The target was a tetratricopeptide repeat protein from Thiotrichaceae: MEISTEMIQLLSQVGYLACFNGDVENGQMIMESVEDNCNGQAAALVGVAIARIYAGQFKEAAIILKDKVLTVEPDNMTAKCFLGISYFENDDKEGARDLFNEIIEKGGEDDKTIASFYLAELSNTRAVV

The starting nanobody, numbered sequentially along its chain, was: EVQLVESGGGTVQPGGSLRLSCEVSGTSFFIFIMGWDRQAPGKQRELVATISLGAGTMYADSVKGRFAISRDKDKNTVYLEMNNLKPEDTAVYYCDVLSMKYFPLRLSYSWGQGTQVTVSS

The predicted pose of the binder on its target:
């Protein structure tokens, strides 16, 4: 079934709303439909990955961002930011650090602010715990 | 926009204990990391402790073993238990949060107005 770009974006918004209001199960079902029907749209796939992060599915989010978004849009700094967050939460410190350092160099001001925050976290977590 | 309100500060003697609380409120937000920074007069703000979405914790070396961070996910509240307090812990303590707001979908970093902790004999 083919779904318009406008409908995909609406479903993504409904999916985010469901997740943010605590209905993660239905939010994820909506985001799975978006993923299946978005025809590779990067913005929609980033939204799917965010919903995966919200659900604690960090490995799955990273796969979407790396394999489906960044292969098509290699300079998508938003996707790199959420990939870095996914790596951080999945305890892939080296991968997260590499991405956040790139964002410091190339990202917009909001992305740099987020990257700086996570880099500070990674520096302190490098100490033996 | 989220609002952060710190409480629990005060004056204690060296070796004393305090428990800081921070309530995060607002509409349509999601929190990735909560934490505590501190700033003594004339000094740079420094990170004290954080707790991530996956419940991983991080502590500054100067507070490890003395401070403990925790969160109550149902109340969007983060706590800092501070034990064996020292004069060098004297600072304004700020609660902070890395969050995402709804429409537009955007990450943001926010912090509160702070609560004073003073450790003196």
């Amino acid at each position: 079934m083919e779904i318009s770009t406008e409908m995909i974006q609406l479903l993504s918004q409904v999916g985010y709303l469901a997740c943010f209001n605590g209905d993660v199960e239905n939010g994820q079902m909506i985001m799975e439909s978006v993923e299946d029907n978005c025809n590779g749209q990067a913005a929609a796939l980033v939204g799917v990955a965010i919903a995966r992060i919200y659900a604690g599915q960090f490995k799955e989010a990273a796969i979407i961002l790396k394999d489906k978004v960044l292969t098509v849009e290699p300079d998508n700094m938003t996707a790199k930011c959420f990939l870095g967050i996914s790596y951080f939460e999945n305890d892939d410190k080296e991968g997260a650090r590499d991405l956040f350092n790139e964002i410091i160099e190339k990202g917009g001001e909001d992305d740099k602010t987020i990257a700086s925050f996570y880099l500070a976290e990674l520096s302190n977590t490098r100490a033996v715990v | 926009e989220v609002q952060l309100v710190e409480s629990g500060g005060g004056t204690v003697q060296p070796g004393g204990s305090l428990r800081l609380s921070c309530e995060v409120s607002g509409t349509s937000f999601f929190i990735f990391i909560m934490g505590w920074d501190r700033q003594a007069p004339g000094k740079q703000r420094e990170l004290v402790a954080t707790i991530s979405l996956g419940a991983g914790t991080m502590y500054a070396d100067s507070v490890k073993g003395r401070f403990a961070i925790s969160r109550d996910k149902d109340k969007n509240t983060v706590y800092l238990e501070m034990n064996n307090l020292k004069p060098e812990d004297t600072a304004v303590y700020y609660c902070d949060v890395l969050s995402m707001k709804y429409f537009p979908l955007r990450l943001s970093y926010s912090w509160g107005q702070g609560t004073q902790v003073t450790v003196s004999s």

All structures and outcomes described here were computed, not measured in the laboratory.

## Round 1: Met58Asn

Met58, in the binder's CDR2, lay against target residues Glu121, Asn124 and Thr125. Replacing it with asparagine was computed to be favorable. Asn58 hydrogen-bonded to the target's Asn124 and the backbone of Glu121, suggesting that a compact, polar side chain suited this polar patch. The mutant became the parent sequence.

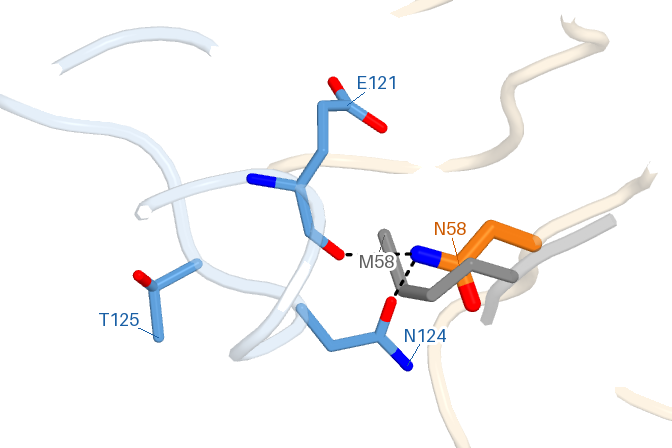
Met58Asn beside target Glu121, Asn124 and Thr125, with the old side chain in gray, the new one in orange and target residues in blue. Only one of the repeated predictions is pictured each time, with dashes for its possible hydrogen bonds; some don't hold up in repeat predictions, and the text doesn't count them.

## Round 2: Ser28Gly

Ser28, in CDR1, had no lasting contact with the target. Glycine left the prediction essentially unchanged. It made no contact either, so there was probably little to gain or lose, and the parent sequence was kept.

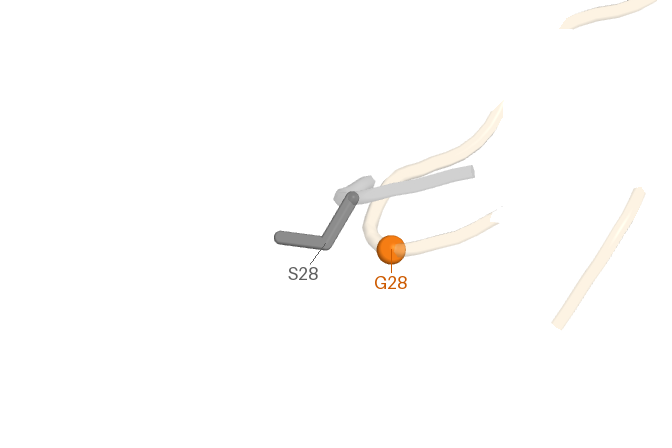
Ser28Gly, with no target residue near enough to be drawn.

## Round 3: Leu53Arg

The binder's Leu53, in CDR2, rested on target Ile53 and Phe58, while its backbone hydrogen-bonded to target Glu89. The arginine mutant was predicted to bind much more weakly and was discarded. Its complex could not be modelled reliably, so its contacts were unknown. A long, charged side chain plausibly fitted poorly into a snug hydrophobic site.

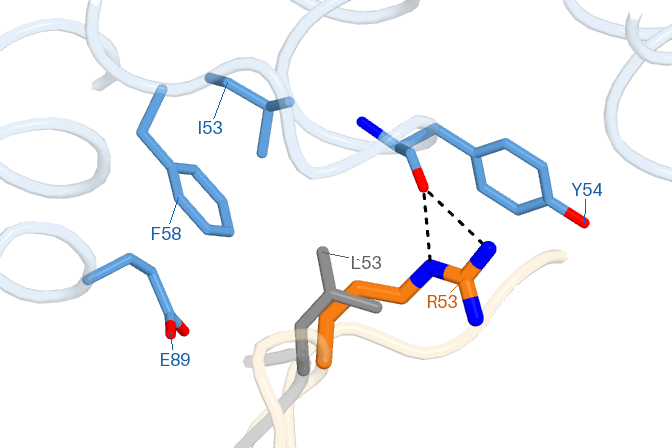
Leu53Arg with target Ile53, Tyr54, Phe58 and Glu89.

## Round 4: Phe30Gly and Tyr102Leu

Phe30, in CDR1, contacted target Phe20 and Tyr54, and Tyr102, in CDR3, contacted target Leu17 and Phe20. Changing them to glycine and leucine gave a large predicted gain, and the double mutant became the parent sequence.

Gly30 only grazed the phenylalanine's former partners. Leu102 kept the tyrosine's contacts and added target Tyr16, while the binder's Leu53 reached target Tyr54. Removing bulk may have let the loops settle against this aromatic surface, although the round could not separate the two mutations.

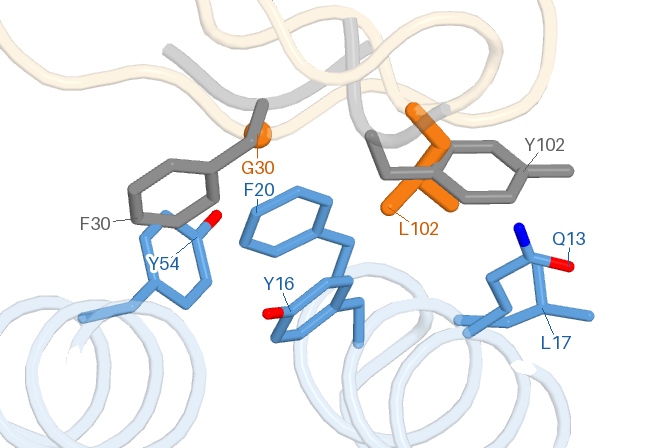
Phe30Gly and Tyr102Leu with target Gln13, Tyr16, Leu17, Phe20 and Tyr54.

## Round 5: Gly56Arg and Leu107Ala

Gly56, in CDR2, made no persistent contact, whereas Leu107, in CDR3, leaned on target Phe82 and Ile114. With arginine and alanine in their places, the design came out ahead in the prediction and became the parent sequence.

Arg56 lay along target Phe88 and Glu89, hydrogen-bonded to the Glu89 backbone and formed a salt bridge with Asp91. Ala107 touched target Thr113 and Ile114, and its backbone hydrogen-bonded to Asp110, perhaps because the smaller side chain let the loop approach more closely. Either mutation could have been responsible.

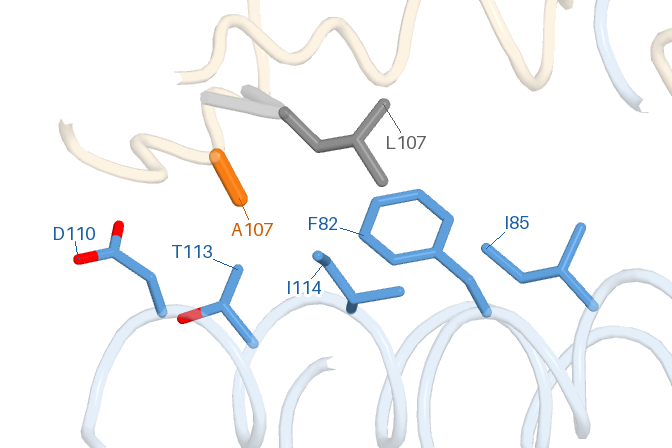
Leu107Ala with target Phe82, Ile85, Asp110, Thr113 and Ile114.

## Round 6: Gly30Arg

Gly30 only brushed target Phe20 and Tyr54. The predicted effect of arginine there was negative, so the glycine stayed. Arg30 pressed against both rings, but the binder lost the backbone hydrogen bond from Ile31 to target Tyr54 and the contact between Phe32 and target Phe20. The larger side chain seemed to displace its own neighbors.

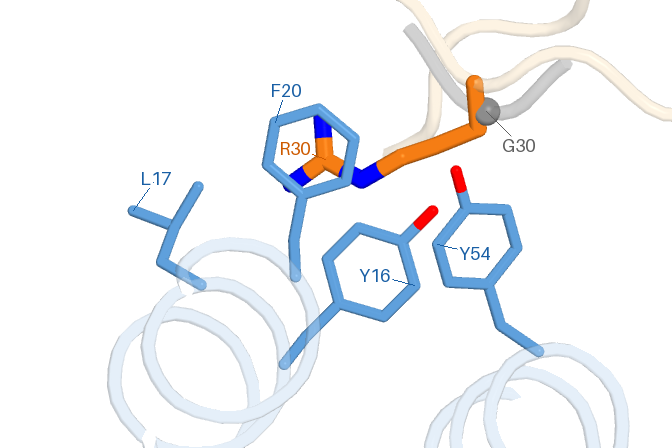
Gly30Arg with target Tyr16, Leu17, Phe20 and Tyr54.

## Round 7: Leu98Ile and Tyr109Met

Leu98 and Tyr109, both in CDR3, sat against target Phe117. Swapping in isoleucine and methionine was computed to be neutral, and neither was kept. Both replacements still touched Phe117, and Met109 also reached target Arg126. This patch apparently accepted hydrophobic side chains of different shapes.

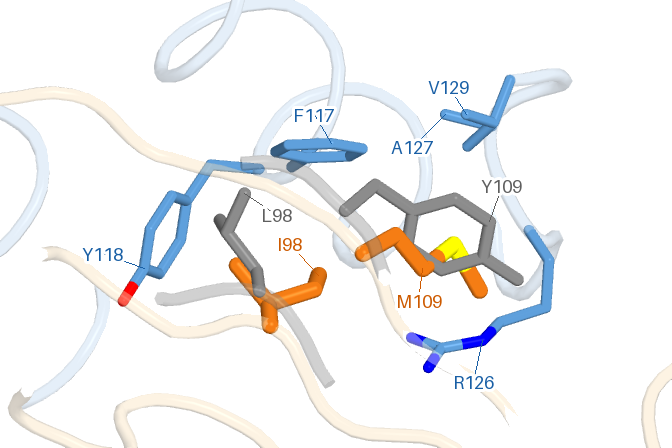
Leu98Ile and Tyr109Met with target Phe117, Tyr118, Arg126 and Val129.

## Round 8: Asn58Trp and Arg106Lys

Asn58 hydrogen-bonded to target Glu121 and touched Asn124, while Arg106, in CDR3, formed a salt bridge with target Asp110. The tryptophan and lysine combination came out behind in the prediction and was dropped.

Trp58 hydrogen-bonded to target Asn124 but no longer to Glu121, and the binder's Tyr59 lost its backbone hydrogen bond to Asn124. Lys106 hardly reached Asp110. Either the bulky ring or the missing salt bridge might have explained the result.

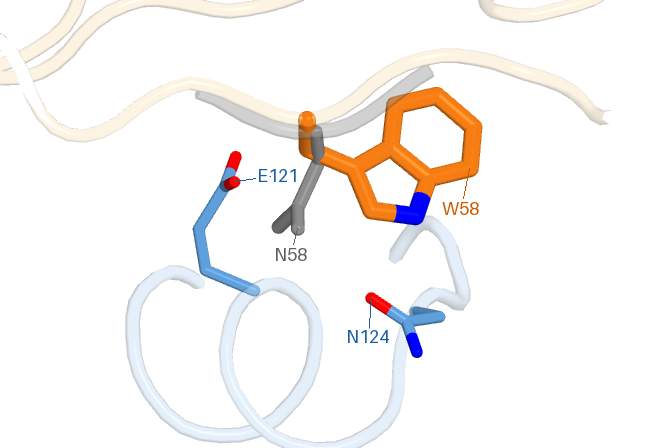
Asn58Trp with target Glu121 and Asn124.

## Round 9: Arg106Lys

Arg106, the salt-bridge partner of target Asp110, was now changed to lysine alone. The prediction hardly moved, and the parent sequence stood. Lys106 again made only marginal contact, so the salt bridge appeared dispensable. That pointed to tryptophan as the cause of the predicted loss in round 8.

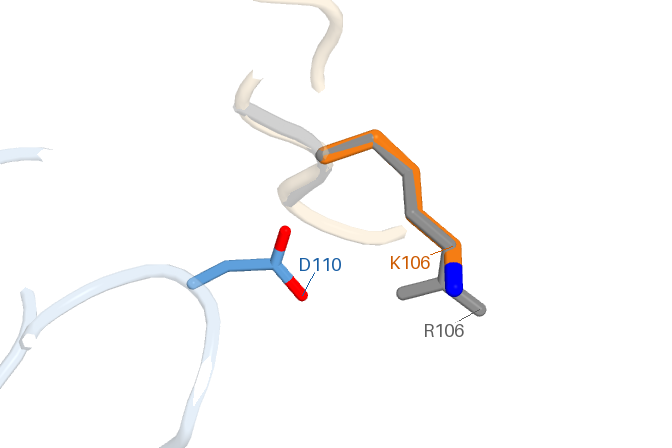
Arg106Lys with target Asp110.

## Round 10: Gly30Arg and Lys101Asn

Gly30 skimmed target Phe20 and Tyr54, and Lys101, in CDR3, had no regular partner. Mutating them to arginine and asparagine was computed to be unfavorable, and the pair was rejected.

Asn101 made no steady contact. Arg30 met both rings and hydrogen-bonded to Tyr54, yet the binder's Ile31 and Phe32 lost the same contacts as in round 6. The arginine was probably responsible again, despite its new hydrogen bond.

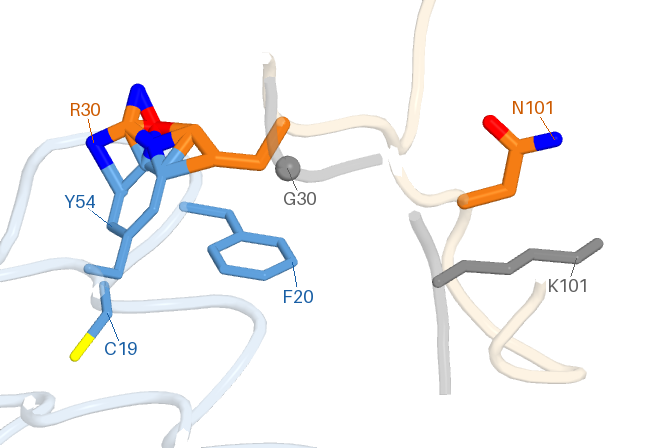
Gly30Arg and Lys101Asn with target Cys19, Phe20 and Tyr54.

## Round 11: Phe103Leu and Tyr109Met

In CDR3, Phe103 covered target Gln13, Tyr16 and Ala43, and Tyr109 touched target Phe117. Leucine and methionine brought no clear predicted change and were not carried forward. Leu103 retained only Gln13, while Met109 stayed on Phe117. Neither aromatic ring seemed essential.

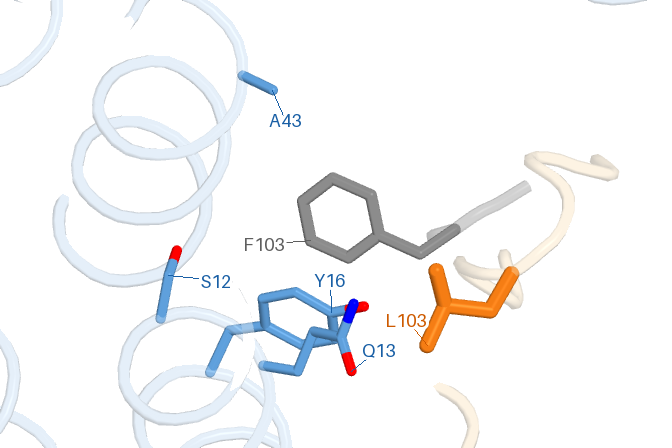
Phe103Leu with target Ser12, Gln13, Tyr16 and Ala43.

## Round 12: Met100Val and Arg106Lys

Met100, in CDR3, nestled against target Phe82 and Ile114, and Arg106 paired with target Asp110. The valine and lysine mutant was predicted to bind about as tightly as the parent sequence, which was retained. Lys106 again gave up the salt bridge. Val100 kept both of the methionine's partners, so a shorter hydrophobic side chain was apparently enough.

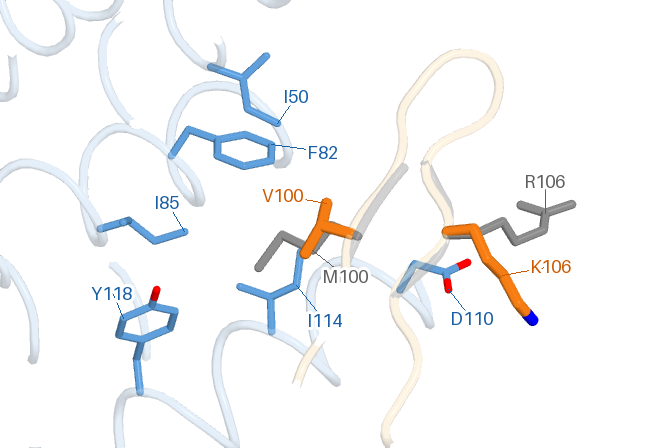
Met100Val and Arg106Lys with target Ile50, Phe82, Ile85, Asp110, Ile114 and Tyr118.

## Round 13: Asn58His and Asp96Thr

Asn58 hydrogen-bonded to target Glu121 and contacted Asn124, while Asp96, in CDR3, lay at the fringe of target Arg126. Histidine and threonine came out level in the prediction and were not adopted.

Thr96 had no stable contact, and His58 touched Asn124 without bonding to Glu121. Modest size and polarity may therefore have mattered more at binder position 58 than any particular hydrogen bond.

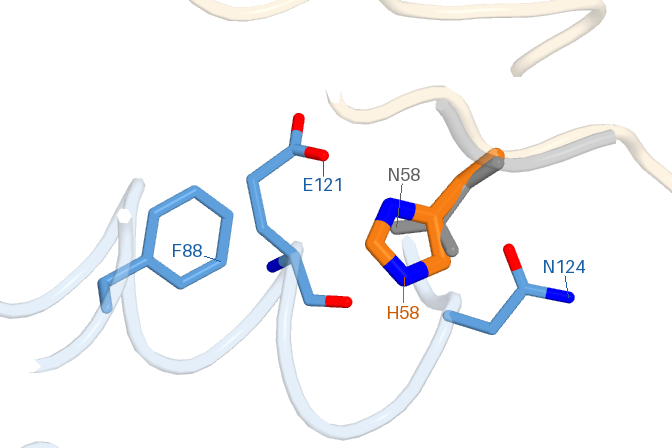
Asn58His with target Phe88, Glu121 and Asn124.

## Round 14: Gly30Phe and Arg56Met

Gly30 made glancing contact with target Phe20 and Tyr54, and Arg56 engaged target Phe88, Glu89 and Asp91. Restoring phenylalanine at the first position and placing methionine at the second produced a predicted loss, so neither was kept.

Met56 touched Phe88 and Asp91 without the arginine's polar bonds. Phe30 contacted target Tyr16, Phe20 and Tyr54, but the binder's Ile31 and Phe32 lost the same contacts as with Arg30. Crowding was again a plausible cause, though the methionine could have contributed.

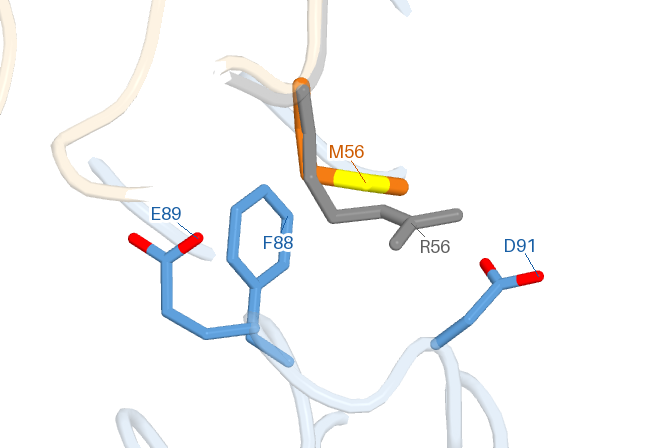
Arg56Met with target Phe88, Glu89 and Asp91.

## Round 15: Arg56Gly

Arg56, with its salt bridge to target Asp91 and contacts with Phe88 and Glu89, was reverted to glycine. The predicted effect was negligible, and the parent sequence kept its arginine.

Gly56 preserved none of these interactions, so they evidently added little, perhaps because water competes well for charged groups at a protein surface. This suggested that Leu107Ala had supplied the predicted gain in round 5, and strengthened the case against Phe30 in round 14.

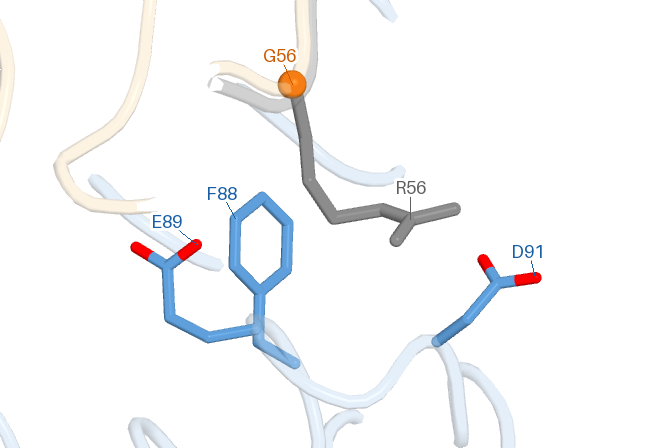
Arg56Gly with target Phe88, Glu89 and Asp91.

## Round 16: Leu53Phe

The binder's Leu53 fitted against target Ile53 and Tyr54, with its backbone hydrogen-bonded to target Glu89. The phenylalanine mutant was predicted to bind more weakly and was set aside. Phe53 kept Tyr54 and the backbone bond but lost target Ile53. Taken with the arginine result, this implied that the site required leucine's size and shape as well as hydrophobicity.

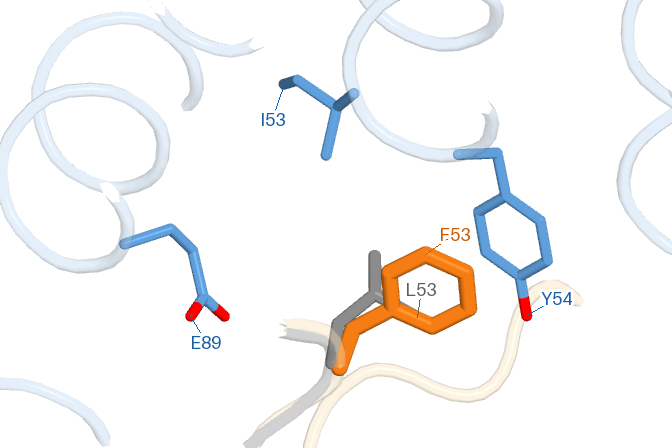
Leu53Phe with target Ile53, Tyr54 and Glu89.

## What the predictions favored

The best design was the parent sequence from round 5, which carried Phe30Gly, Gly56Arg, Met58Asn, Tyr102Leu and Leu107Ala and came out far ahead of the starting nanobody in the prediction: EVQLVESGGGTVQPGGSLRLSCEVSGTSFGIFIMGWDRQAPGKQRELVATISLGARTNYADSVKGRFAISRDKDKNTVYLEMNNLKPEDTAVYYCDVLSMKLFPLRASYSWGQGTQVTVSS

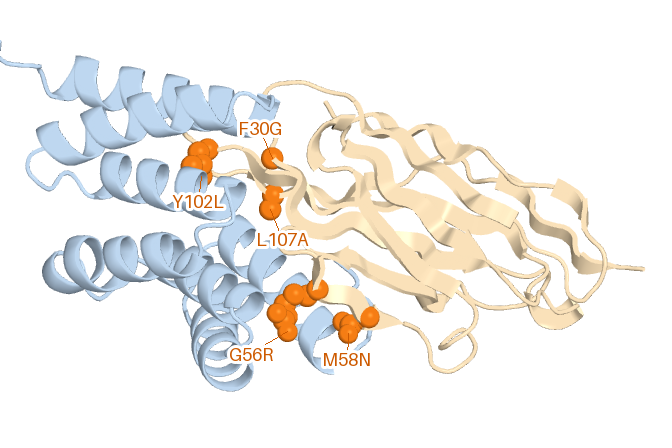
The final complex, with the target in pale blue, the binder in pale orange and the side chains that differ from the start as orange spheres.

The modelled interface rested on the target's hydrophobic helical surfaces. Binder Phe32 and Leu53 met target Tyr54, while Met100, Leu102 and Leu105 gathered around target Phe82. Binder Leu98 and Tyr109 covered target Phe117, and CDR2 hydrogen-bonded to target Glu89, Glu121 and Asn124.

The predictions favored glycine at binder position 30, leucine at 53, a compact polar residue at 58 and probably alanine at 107. Leucine at 102 belonged to the largest predicted gain but was never tested alone. Positions 98, 100, 103 and 109 tolerated the hydrophobic alternatives tried, and the salt bridges from 56 and 106 each appeared optional. The changes to avoid were large side chains at 30, arginine or phenylalanine at 53, and tryptophan at 58.